Designing a nanobody against a KOW domain-containing protein from Mixia osmundae

The target is a KOW domain-containing protein from the fungus Mixia osmundae, and the sequence used here may represent one domain of it.

Target sequence: MGRVAASSSRTQRAAHFGAPSSERRERMAATLSKELRGQHSARSIPIRKDDEVLIVRGKNAGKEGKVIACYRKKYVIHIERIVREKVNGASVPIGIHPSNVVITKLKLDKDRTAILARKAAGKRAKAETMKVD

The site spans strands, loops and a helix. The target's Leu54, Val56 and Val102 offer nonpolar surface near the small residues Ala61 and Gly62. Polar and charged groups lie around them, including Glu52, Glu64, Thr104 and Lys105 on the strands, Ser33 and Arg57 in loops, and Lys34, Glu35 and Arg37 on the helix.

The binder is a nanobody, a single antibody domain with three binding loops, CDR1 to CDR3, on a supporting framework. Residues are numbered sequentially along each chain, without an antibody numbering scheme.

Starting design: QVQLQESGGGLVQAGGSLRLSCAASGTTFRIHYMGWYRQAPGKERELVAGILDDGRAFYADSVKSRFTISRDNAKNTVYLQMNSLKPEDTAVYYCAAKNFSEPRGMYWGQGTQVTVSS

Co-folded model of the target and the binder:
């Protein structure tokens, strides 16, 4: 099946330049809270494990928790304590799409700090080219 | 530390309207999220509506188009306008508030009873 897709030159070029992986990262993006948007000069970032979120859409809206897993191929995350119970009493995690949450606290590391710094630098450079000084 | 005071509950006929208010006091820090939740006898507490400090609001499907949440950030007060009330809206309504800089968990009010009679 993947080799059949090789006959589609535009799809192949996108896949060749990482477009599917880039597209999956974009689909895994979640909006930052207003405070975080101000602190980091960014509106969203691909969500990751250990971020804290508030659910703002769907049947679980209004619940909060820490992200315990991200499933980029399924486009869902699992959030601590966000489960449903089966008939036998077992708890099963509920898959939440990142577009349905707001990030309220970021887990920072070197790679993520670099991503945010690049976004902030790009915004700052844009603002400086608009200044009259 | 944070105290939430609900008001506006009561008895109303089906099809009627009611407006709930909740003011947060006892804090000088920002309240990022405020929401209304409800609990009917024998049921779990559920979201009714929530609103972020940037004005983005969201609603449970069962109240969409009938209820409107709004807030006054300067007063740390949230409002819930409830129109076209139905008997199934009968519940204790709780105000909730959250500062995202604090550890996980919300502040809760003591609740106000809303009863919708047919």
């Amino acid at each position: 099946m993947g080799r059949v897709a090789a006959s589609s030159s535009r799809t192949q070029r996108a896949a060749h330049f990482g477009a599917p992986s880039s597209e999956r990262r974009e689909r895994m993006a979640a909006t930052l809270s207003k405070e975080l948007r101000g602190q980091h000069s960014a509106r969203s970032i691909p969500i990751r494990k250990d971020d804290e979120v508030l659910i703002v859409r769907g049947k679980n809206a209004g619940k909060e928790g820490k992200v315990i897993a991200c499933y980029r191929k399924k486009y869902v995350i699992h959030i601590e304590r966000i489960v449903r119970e089966k008939v036998n009493g077992a708890s099963v995690p509920i898959g939440i799409h990142p577009s349905n949450v707001v990030i309220t606290k970021l887990k920072l590391d070197k790679d993520r700090t670099a991503i945010l710094a690049r976004k902030a630098a790009g915004k700052r450079a844009k603002a400086e080219t608009m200044k009259v000084d | 530390q944070v105290q939430l005071q609900e008001s506006g509950g009561g008895l109303v006929q089906a099809g009627g309207s009611l407006r709930l208010s909740c003011a947060a006091s006892g804090t000088t820090f920002r309240i990022h999220y405020m929401g209304w939740y409800r609990q009917a006898p024998g049921k779990e507490r559920e979201l009714v509506a929530g609103i972020l400090d940037d004005g983005r609001a969201f609603y449970a499907d069962s109240v969409k188009s009938r209820f409107t949440i709004s807030r006054d950030n300067a007063k740390n007060t949230v409002y819930l306008q409830m129109n076209s009330l139905k008997p199934e809206d009968t519940a204790v309504y709780y105000c909730a508030a959250k500062n995202f800089s604090e550890p996980r968990g919300m502040y809760w009010g003591q609740g106000t009873q809303v009863t919708v009679s047919s």

In this document, structures and effects on binding are inferred by computation, and none has been measured. Each step makes one or more substitutions in the parent, the best design so far, and is judged against it.

1. Leu52→Ile, Phe58→Trp and Gly105→Tyr together send computed binding sharply down. In the parent, CDR2 residue Phe58 rests against the target's Val56, Ala61 and Gly62, while the binder's Leu52 grazes the nonpolar patch. Gly105 in CDR3 forms a backbone hydrogen bond to target Glu64. The variant cannot be placed reliably on the target. Added bulk at position 58 or 105 may crowd the interface, but the effects cannot be separated, and the starting design remains the parent.

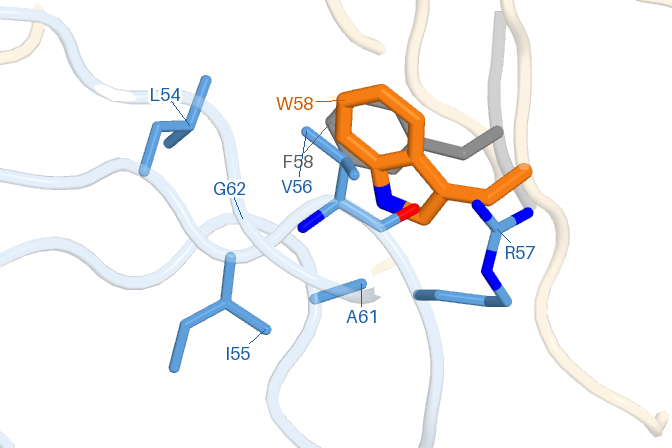
Phe58→Trp is shown near target Val56, Ala61 and Gly62, with the old side chain in gray, the new one in orange and the target's residues in blue. Each close-up shows one of several predicted models, with close polar atoms joined by dashes; a bond that most other predictions lack is treated as absent in the text.

2. With Ser101→Tyr, Pro103→Trp and Met106→His in CDR3, the design is expected to be a much weaker binder. The original residues touch the target only lightly: Ser101 at Glu35 and Lys105, Pro103 at Lys105, and Met106 at Leu54, Gly62 and Glu64. No dependable complex emerges once all three carry aromatic rings. Light contact, it seems, need not mean that there is room for larger side chains.

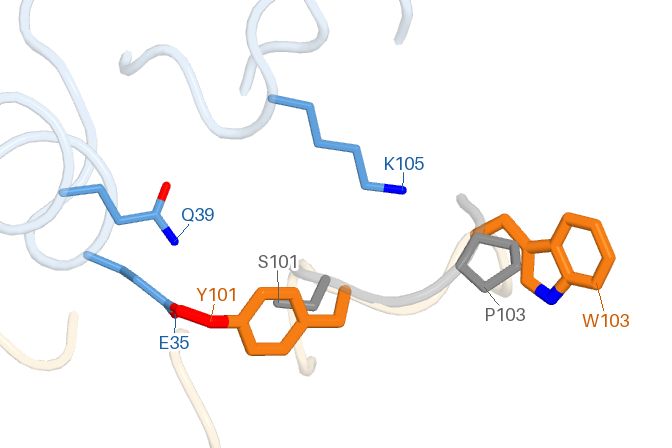
Ser101→Tyr and Pro103→Trp appear with target Glu35, Gln39 and Lys105.

3. Lys98→Ala alone is predicted to impair binding severely. This CDR3 lysine lies against the target's Glu64, bringing a long, positively charged side chain to an acidic one. Alanine has neither the reach nor the charge, and the variant finds no well-defined position on the target. Either property, or both, may matter here, and Lys98 stays.

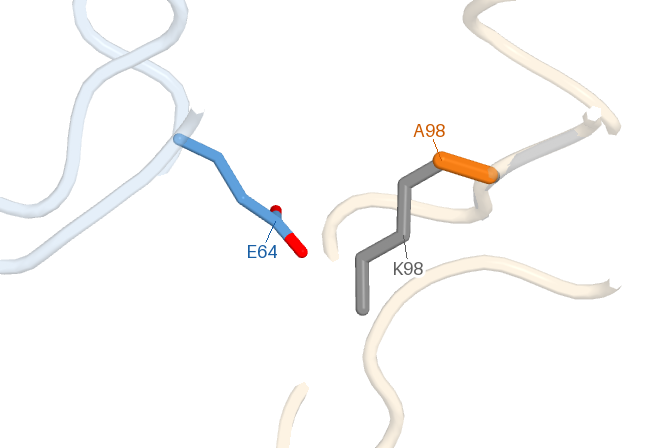
Lys98→Ala is shown beside target Glu64, with the variant laid onto the parent's pose.

4. Tyr33→Glu in CDR1 gives a far poorer predicted binder. The tyrosine packs against the target's Leu54, whereas the glutamate variant has no reliable bound arrangement. A likely reason is that an aromatic ring covers a leucine well, while a carboxylate is costly to remove from water and gains little from a nonpolar neighbor.

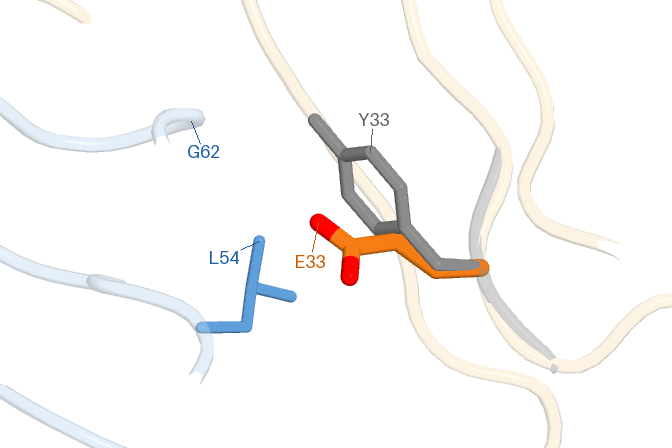
Tyr33→Glu is overlaid on the parent's pose near target Leu54 and Gly62.

5. Computed binding goes far down with Asp53→Trp, Glu102→Asp and Gly105→Tyr. In the parent, Asp53 lies against target Lys34, and the backbones of Glu102 and Gly105 hydrogen-bond to target Lys105 and Glu64, respectively. The variant's placement is too uncertain to show which contacts survive. Backbone bonds depend on loop shape, so replacing a flexible glycine could disturb them, although removing an acid beside a target lysine could also contribute.

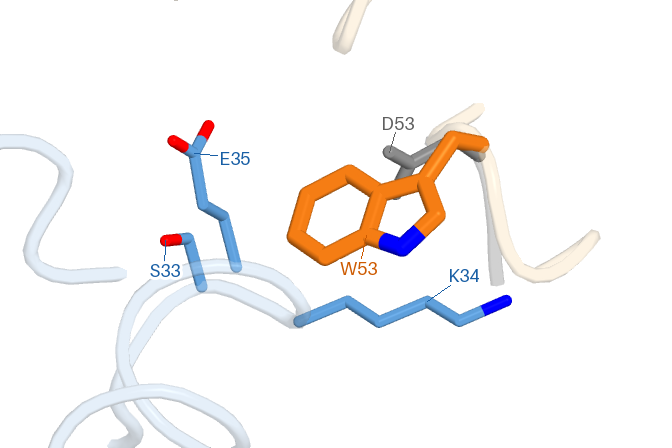
Asp53→Trp is laid onto the parent's pose beside target Ser33, Lys34 and Glu35.

6. Phe100→Trp in CDR3 is predicted to impair binding greatly. Tryptophan still sits against the target's Ser33 and Thr104, as phenylalanine does, but the backbone hydrogen bond from the binder's Glu102 to target Lys105 disappears. The larger ring probably displaces the neighboring stretch of loop. A substitution can thus preserve its own contacts while costing one elsewhere.

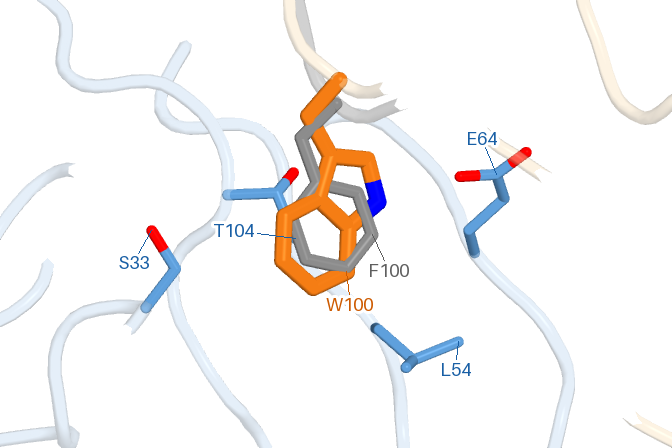
Phe100→Trp is shown among target Ser33, Leu54, Glu64 and Thr104.

7. The combination of Tyr33→Phe, Leu52→Glu and Gly105→Pro is expected to be a far weaker binder. The parent's Tyr33 covers target Leu54, and its Leu52 brushes target Leu54, Val56 and Val102. Glutamate would bring a charge to this nonpolar patch. Proline, which restricts the backbone and lacks an amide hydrogen, could disrupt the bond that Gly105 makes to target Glu64. With no trustworthy model of the complex, both explanations remain tentative.

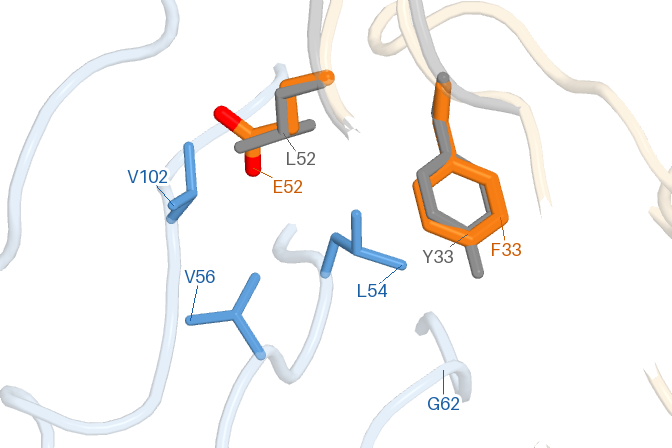
Leu52→Glu and Tyr33→Phe are superimposed on the parent's pose near target Leu54, Val56 and Val102.

8. Arg30→Lys, Phe100→Asn and Glu102→Arg make a much poorer predicted binder. Lys30 just reaches target Glu35, where the arginine had no steady contact. Asn100 hydrogen-bonds to the same glutamate but gives up the packing against target Ser33 and Thr104, and Arg102 loses the backbone bond to target Lys105. Elsewhere, the binder's Met106 settles against target Glu64, and its Asp54 stops packing against target Lys34. The new contacts apparently do not repay these losses.

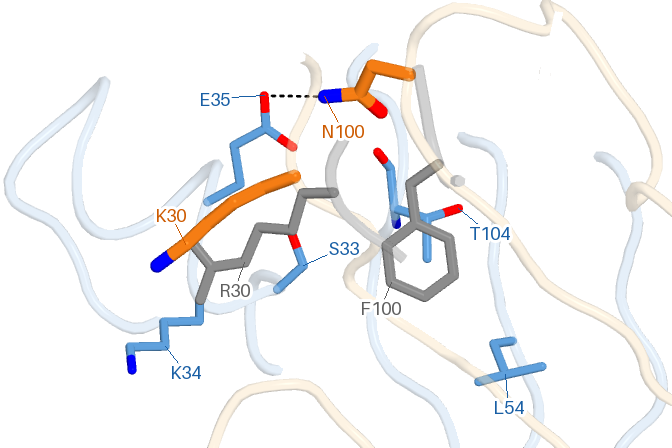
Phe100→Asn and Arg30→Lys appear with target Ser33, Lys34, Glu35 and Thr104.

9. After Phe58→Arg, computed binding drops steeply. The phenyl ring lies over the target's Val56, Ala61 and Gly62, whose small or absent side chains allow a flat group to approach closely. The arginine variant has no convincing bound position. Its flexible, charged side chain probably suits this surface poorly, and nearby target Arg57 may repel it.

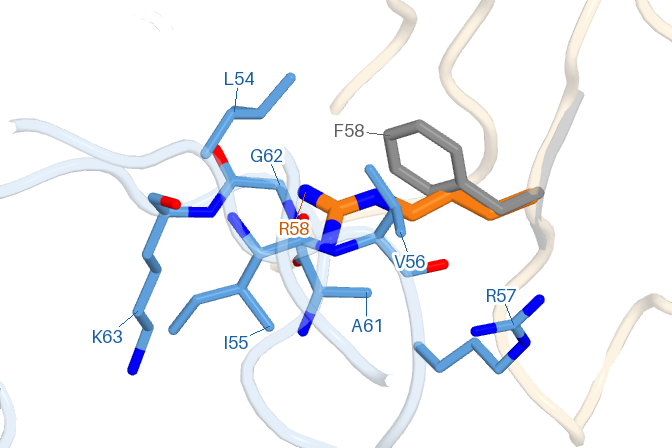
Phe58→Arg is laid onto the parent's pose near target Val56, Arg57, Ala61 and Gly62.

10. Phe100→Tyr is expected to give a much weaker binder. Only a hydroxyl is added to the ring that meets target Ser33 and Thr104, yet the complex can no longer be modelled with confidence. Together with the tryptophan result, this suggests a close fit around phenylalanine, with little tolerance for extra size or polarity.

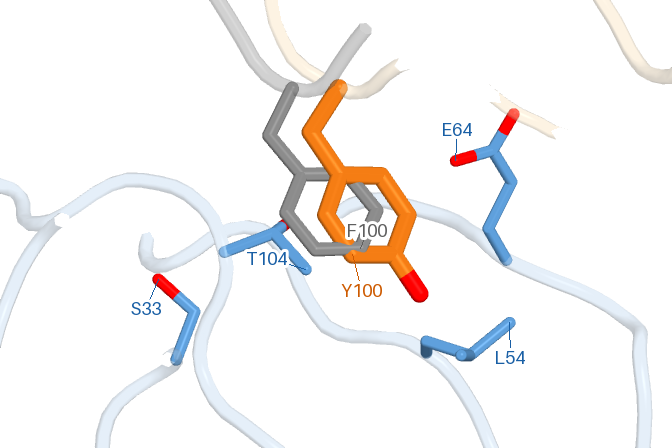
Phe100→Tyr is shown with target Ser33, Leu54, Glu64 and Thr104.

11. Combining Phe100→Tyr with Glu102→Tyr and Met106→Leu is predicted to impair binding heavily. In the parent, these positions supply packing against target Ser33 and Thr104, a backbone bond to target Lys105, and light contact around target Glu64. The variant has no dependable placement. Tyr100 is enough for a large predicted loss in step 10, so this step shows only that the other substitutions do not rescue it.

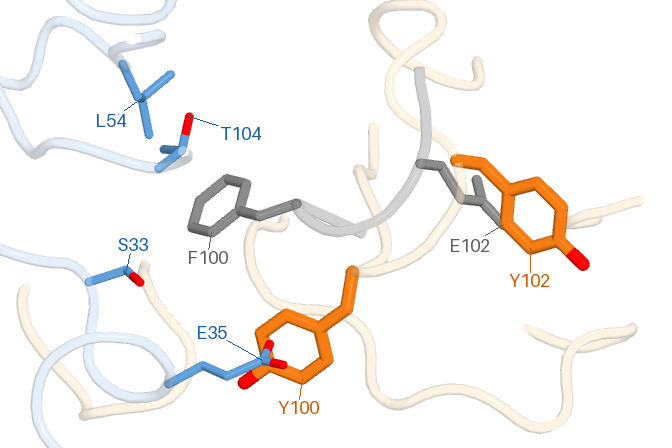
Phe100→Tyr and Glu102→Tyr are overlaid on the parent's pose near target Ser33, Glu35 and Thr104.

12. Leu52→Asn, Asp54→Ser and Phe58→Val, all in CDR2, yield a far poorer predicted binder. The parent's Asp54 lies against target Lys34 and forms a salt bridge with target Arg37, which neutral serine cannot do. Asparagine would put a polar group by the nonpolar patch, and valine would cover less surface than the Phe58 ring. Any of these changes might explain why no reliable complex is found.

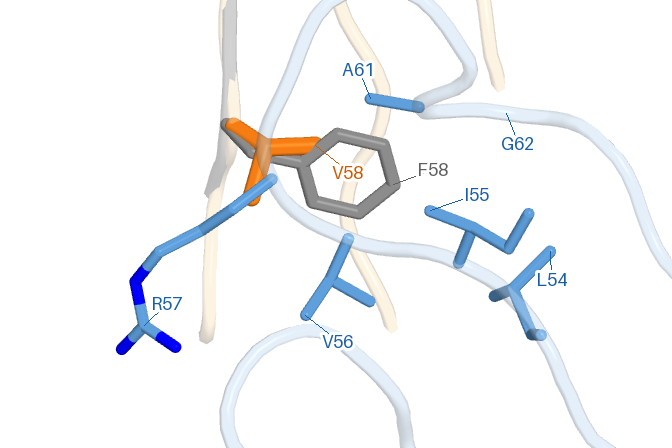
Phe58→Val is superimposed on the parent's pose beside target Val56, Ala61 and Gly62.

13. With Ser101→Tyr, Glu102→Asn and Arg104→Lys, computed binding goes down. Tyr101 makes more contact than serine, packing against target Glu35 and hydrogen-bonding to target Gln39. However, Asn102 and Lys104 have no steady partners. The backbone bond to target Lys105 is lost, as is Arg104's salt bridge with target Glu80, along with its potentially repulsive approach to target Arg81. The losses seem to outweigh the gains, and the starting design is still the parent.

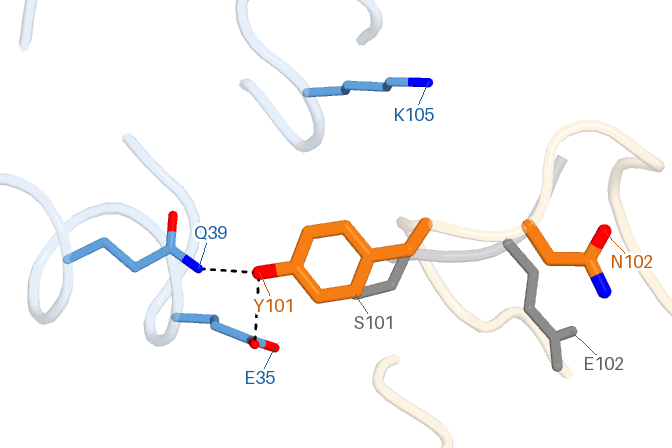
Ser101→Tyr and Glu102→Asn are shown near target Glu35, Gln39 and Lys105.

14. Pro103→Asp in CDR3 is predicted to improve binding. Proline only grazes the target's Lys105, while aspartate comes close to the target's Glu52, a pairing of like charges that does not explain the gain. Attraction to Lys105 may help, as may freeing the loop from proline's constraint, but both are inferences. Asp103 is carried forward in the new parent.

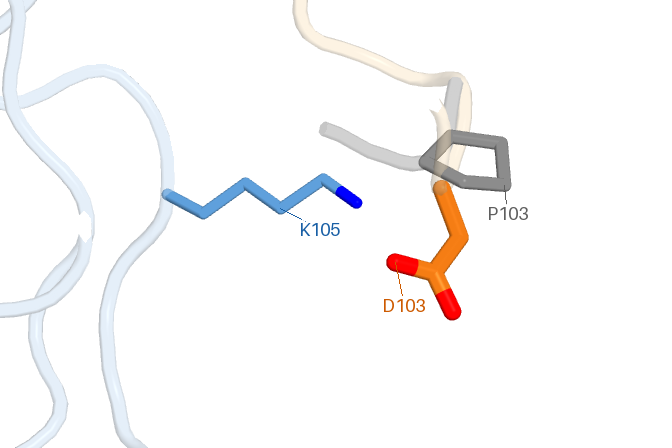
Pro103→Asp is shown beside target Lys105.

15. Tyr33→Trp, Asp53→Tyr and Ser101→Tyr are expected to produce a much weaker binder. In the current parent, Tyr33 meets target Leu54, Asp53 meets target Lys34, and Ser101 hydrogen-bonds to target Glu35. The substitutions enlarge a side chain in every binding loop, and the variant cannot be positioned with confidence. Crowding is plausible, though no single substitution can be blamed.

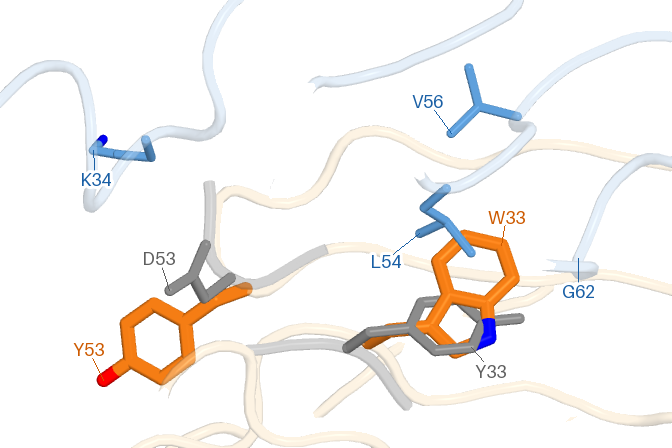
Tyr33→Trp and Asp53→Tyr are laid onto the parent's pose near target Lys34, Leu54 and Val56.

16. Met106→Arg leaves computed binding essentially unchanged. Methionine skims the target's Leu54, Gly62 and Glu64, whereas arginine hydrogen-bonds to the Gly62 backbone, lies against Glu64 and forms a salt bridge with it. The cost of immobilizing arginine and stripping water from its charge may cancel these gains. The parent keeps Met106.

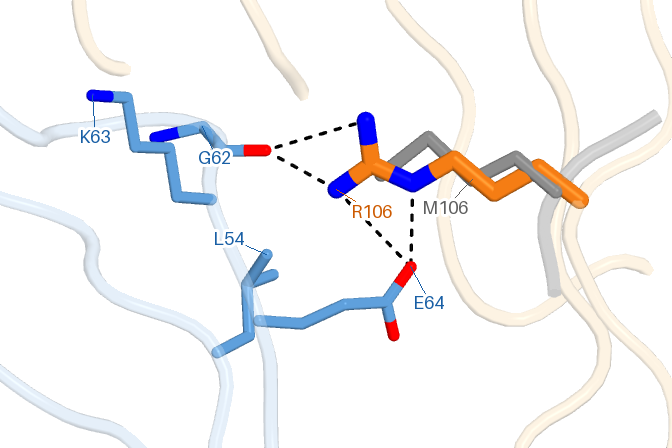
Met106→Arg appears with target Leu54, Gly62 and Glu64.

17. Arg56→Phe, Ser101→Arg and Met106→Phe together give a better predicted binder. In CDR2, Phe56 keeps the packing against target Val56 and removes a positive charge from beside target Arg57. Arg101 replaces serine's hydrogen bond to target Glu35 with packing and a salt bridge. Phe106 rests against target Glu64, which methionine touches only lightly. Each change is chemically reasonable, but none is tested alone, so the credit belongs to the set. All three enter the parent.

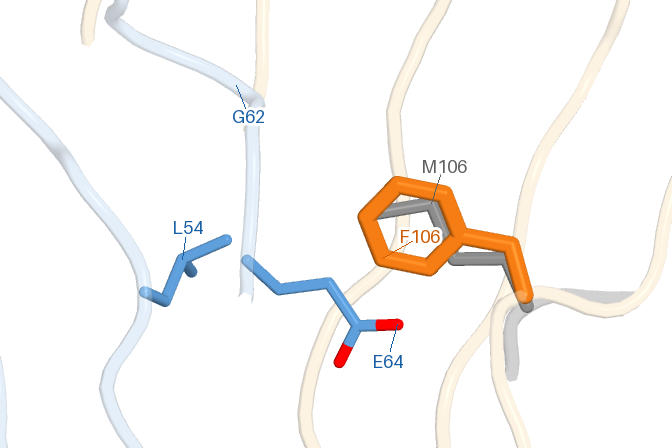
Met106→Phe is shown near target Leu54, Gly62 and Glu64.

18. Phe58→Val on its own sends computed binding far down. The parent's ring still covers target Val56, Ala61 and Gly62, and the valine variant has no reliable bound position. Valine is nonpolar but short and branched, so hydrophobicity alone appears insufficient. A need for phenylalanine's size and flat shape would also fit the results with arginine and, less directly, tryptophan. The parent is retained.

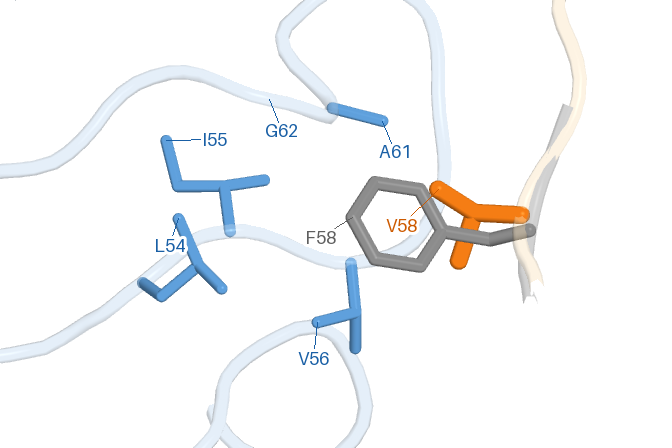
Phe58→Val is shown with target Val56, Ala61 and Gly62.

The best design overall comes from step 17 and carries Arg56→Phe, Ser101→Arg, Pro103→Asp and Met106→Phe. It is a far better predicted binder than the starting design, and its interface is modelled with confidence.

Final design: QVQLQESGGGLVQAGGSLRLSCAASGTTFRIHYMGWYRQAPGKERELVAGILDDGFAFYADSVKSRFTISRDNAKNTVYLQMNSLKPEDTAVYYCAAKNFREDRGFYWGQGTQVTVSS

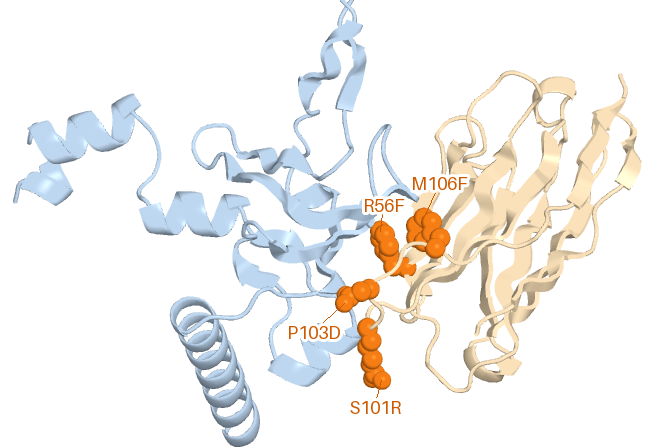
The whole final complex is shown with the target in pale blue, the binder in pale orange and the side chains that differ from the start as orange spheres.

The predictions favor a binder that covers the target's nonpolar surface with aromatic rings of suitable size. The binder's Tyr33 lies on target Leu54, its Phe56 on target Val56, and its Phe58 across target Val56, Ala61 and Gly62. Framework residues complete this region, with Leu47 against target Ala61 and Gly62, and Tyr37 hydrogen-bonded to the Gly62 backbone. Beside target Ser33 and Thr104, binder position 100 favors phenylalanine over both tyrosine and tryptophan.

Around these rings, the predictions favor complementary charges. In the final model, the binder's Asp54, Lys98, Arg101 and Asp103 form salt bridges with the target's Arg37, Glu64, Glu35 and Lys105, respectively. The binder's His32 also hydrogen-bonds to Glu35, its Glu102 backbone bonds to Lys105, and its Phe106 packs against Glu64. Charge matching is incomplete, since binder Arg30 sits near target Lys34 and binder Asp103 near target Glu52.

Single substitutions give the clearest support for Tyr33, Phe58, Lys98, Phe100 and Asp103 in the binder, while Phe56, Arg101 and Phe106 are supported as a group. The predictions disfavor putting charges in place of the rings at positions 33 and 58, resizing Phe58 or Phe100, and trimming Lys98. They favor adding contacts only where the existing packing and the backbone bond from CDR3 to target Lys105 are preserved.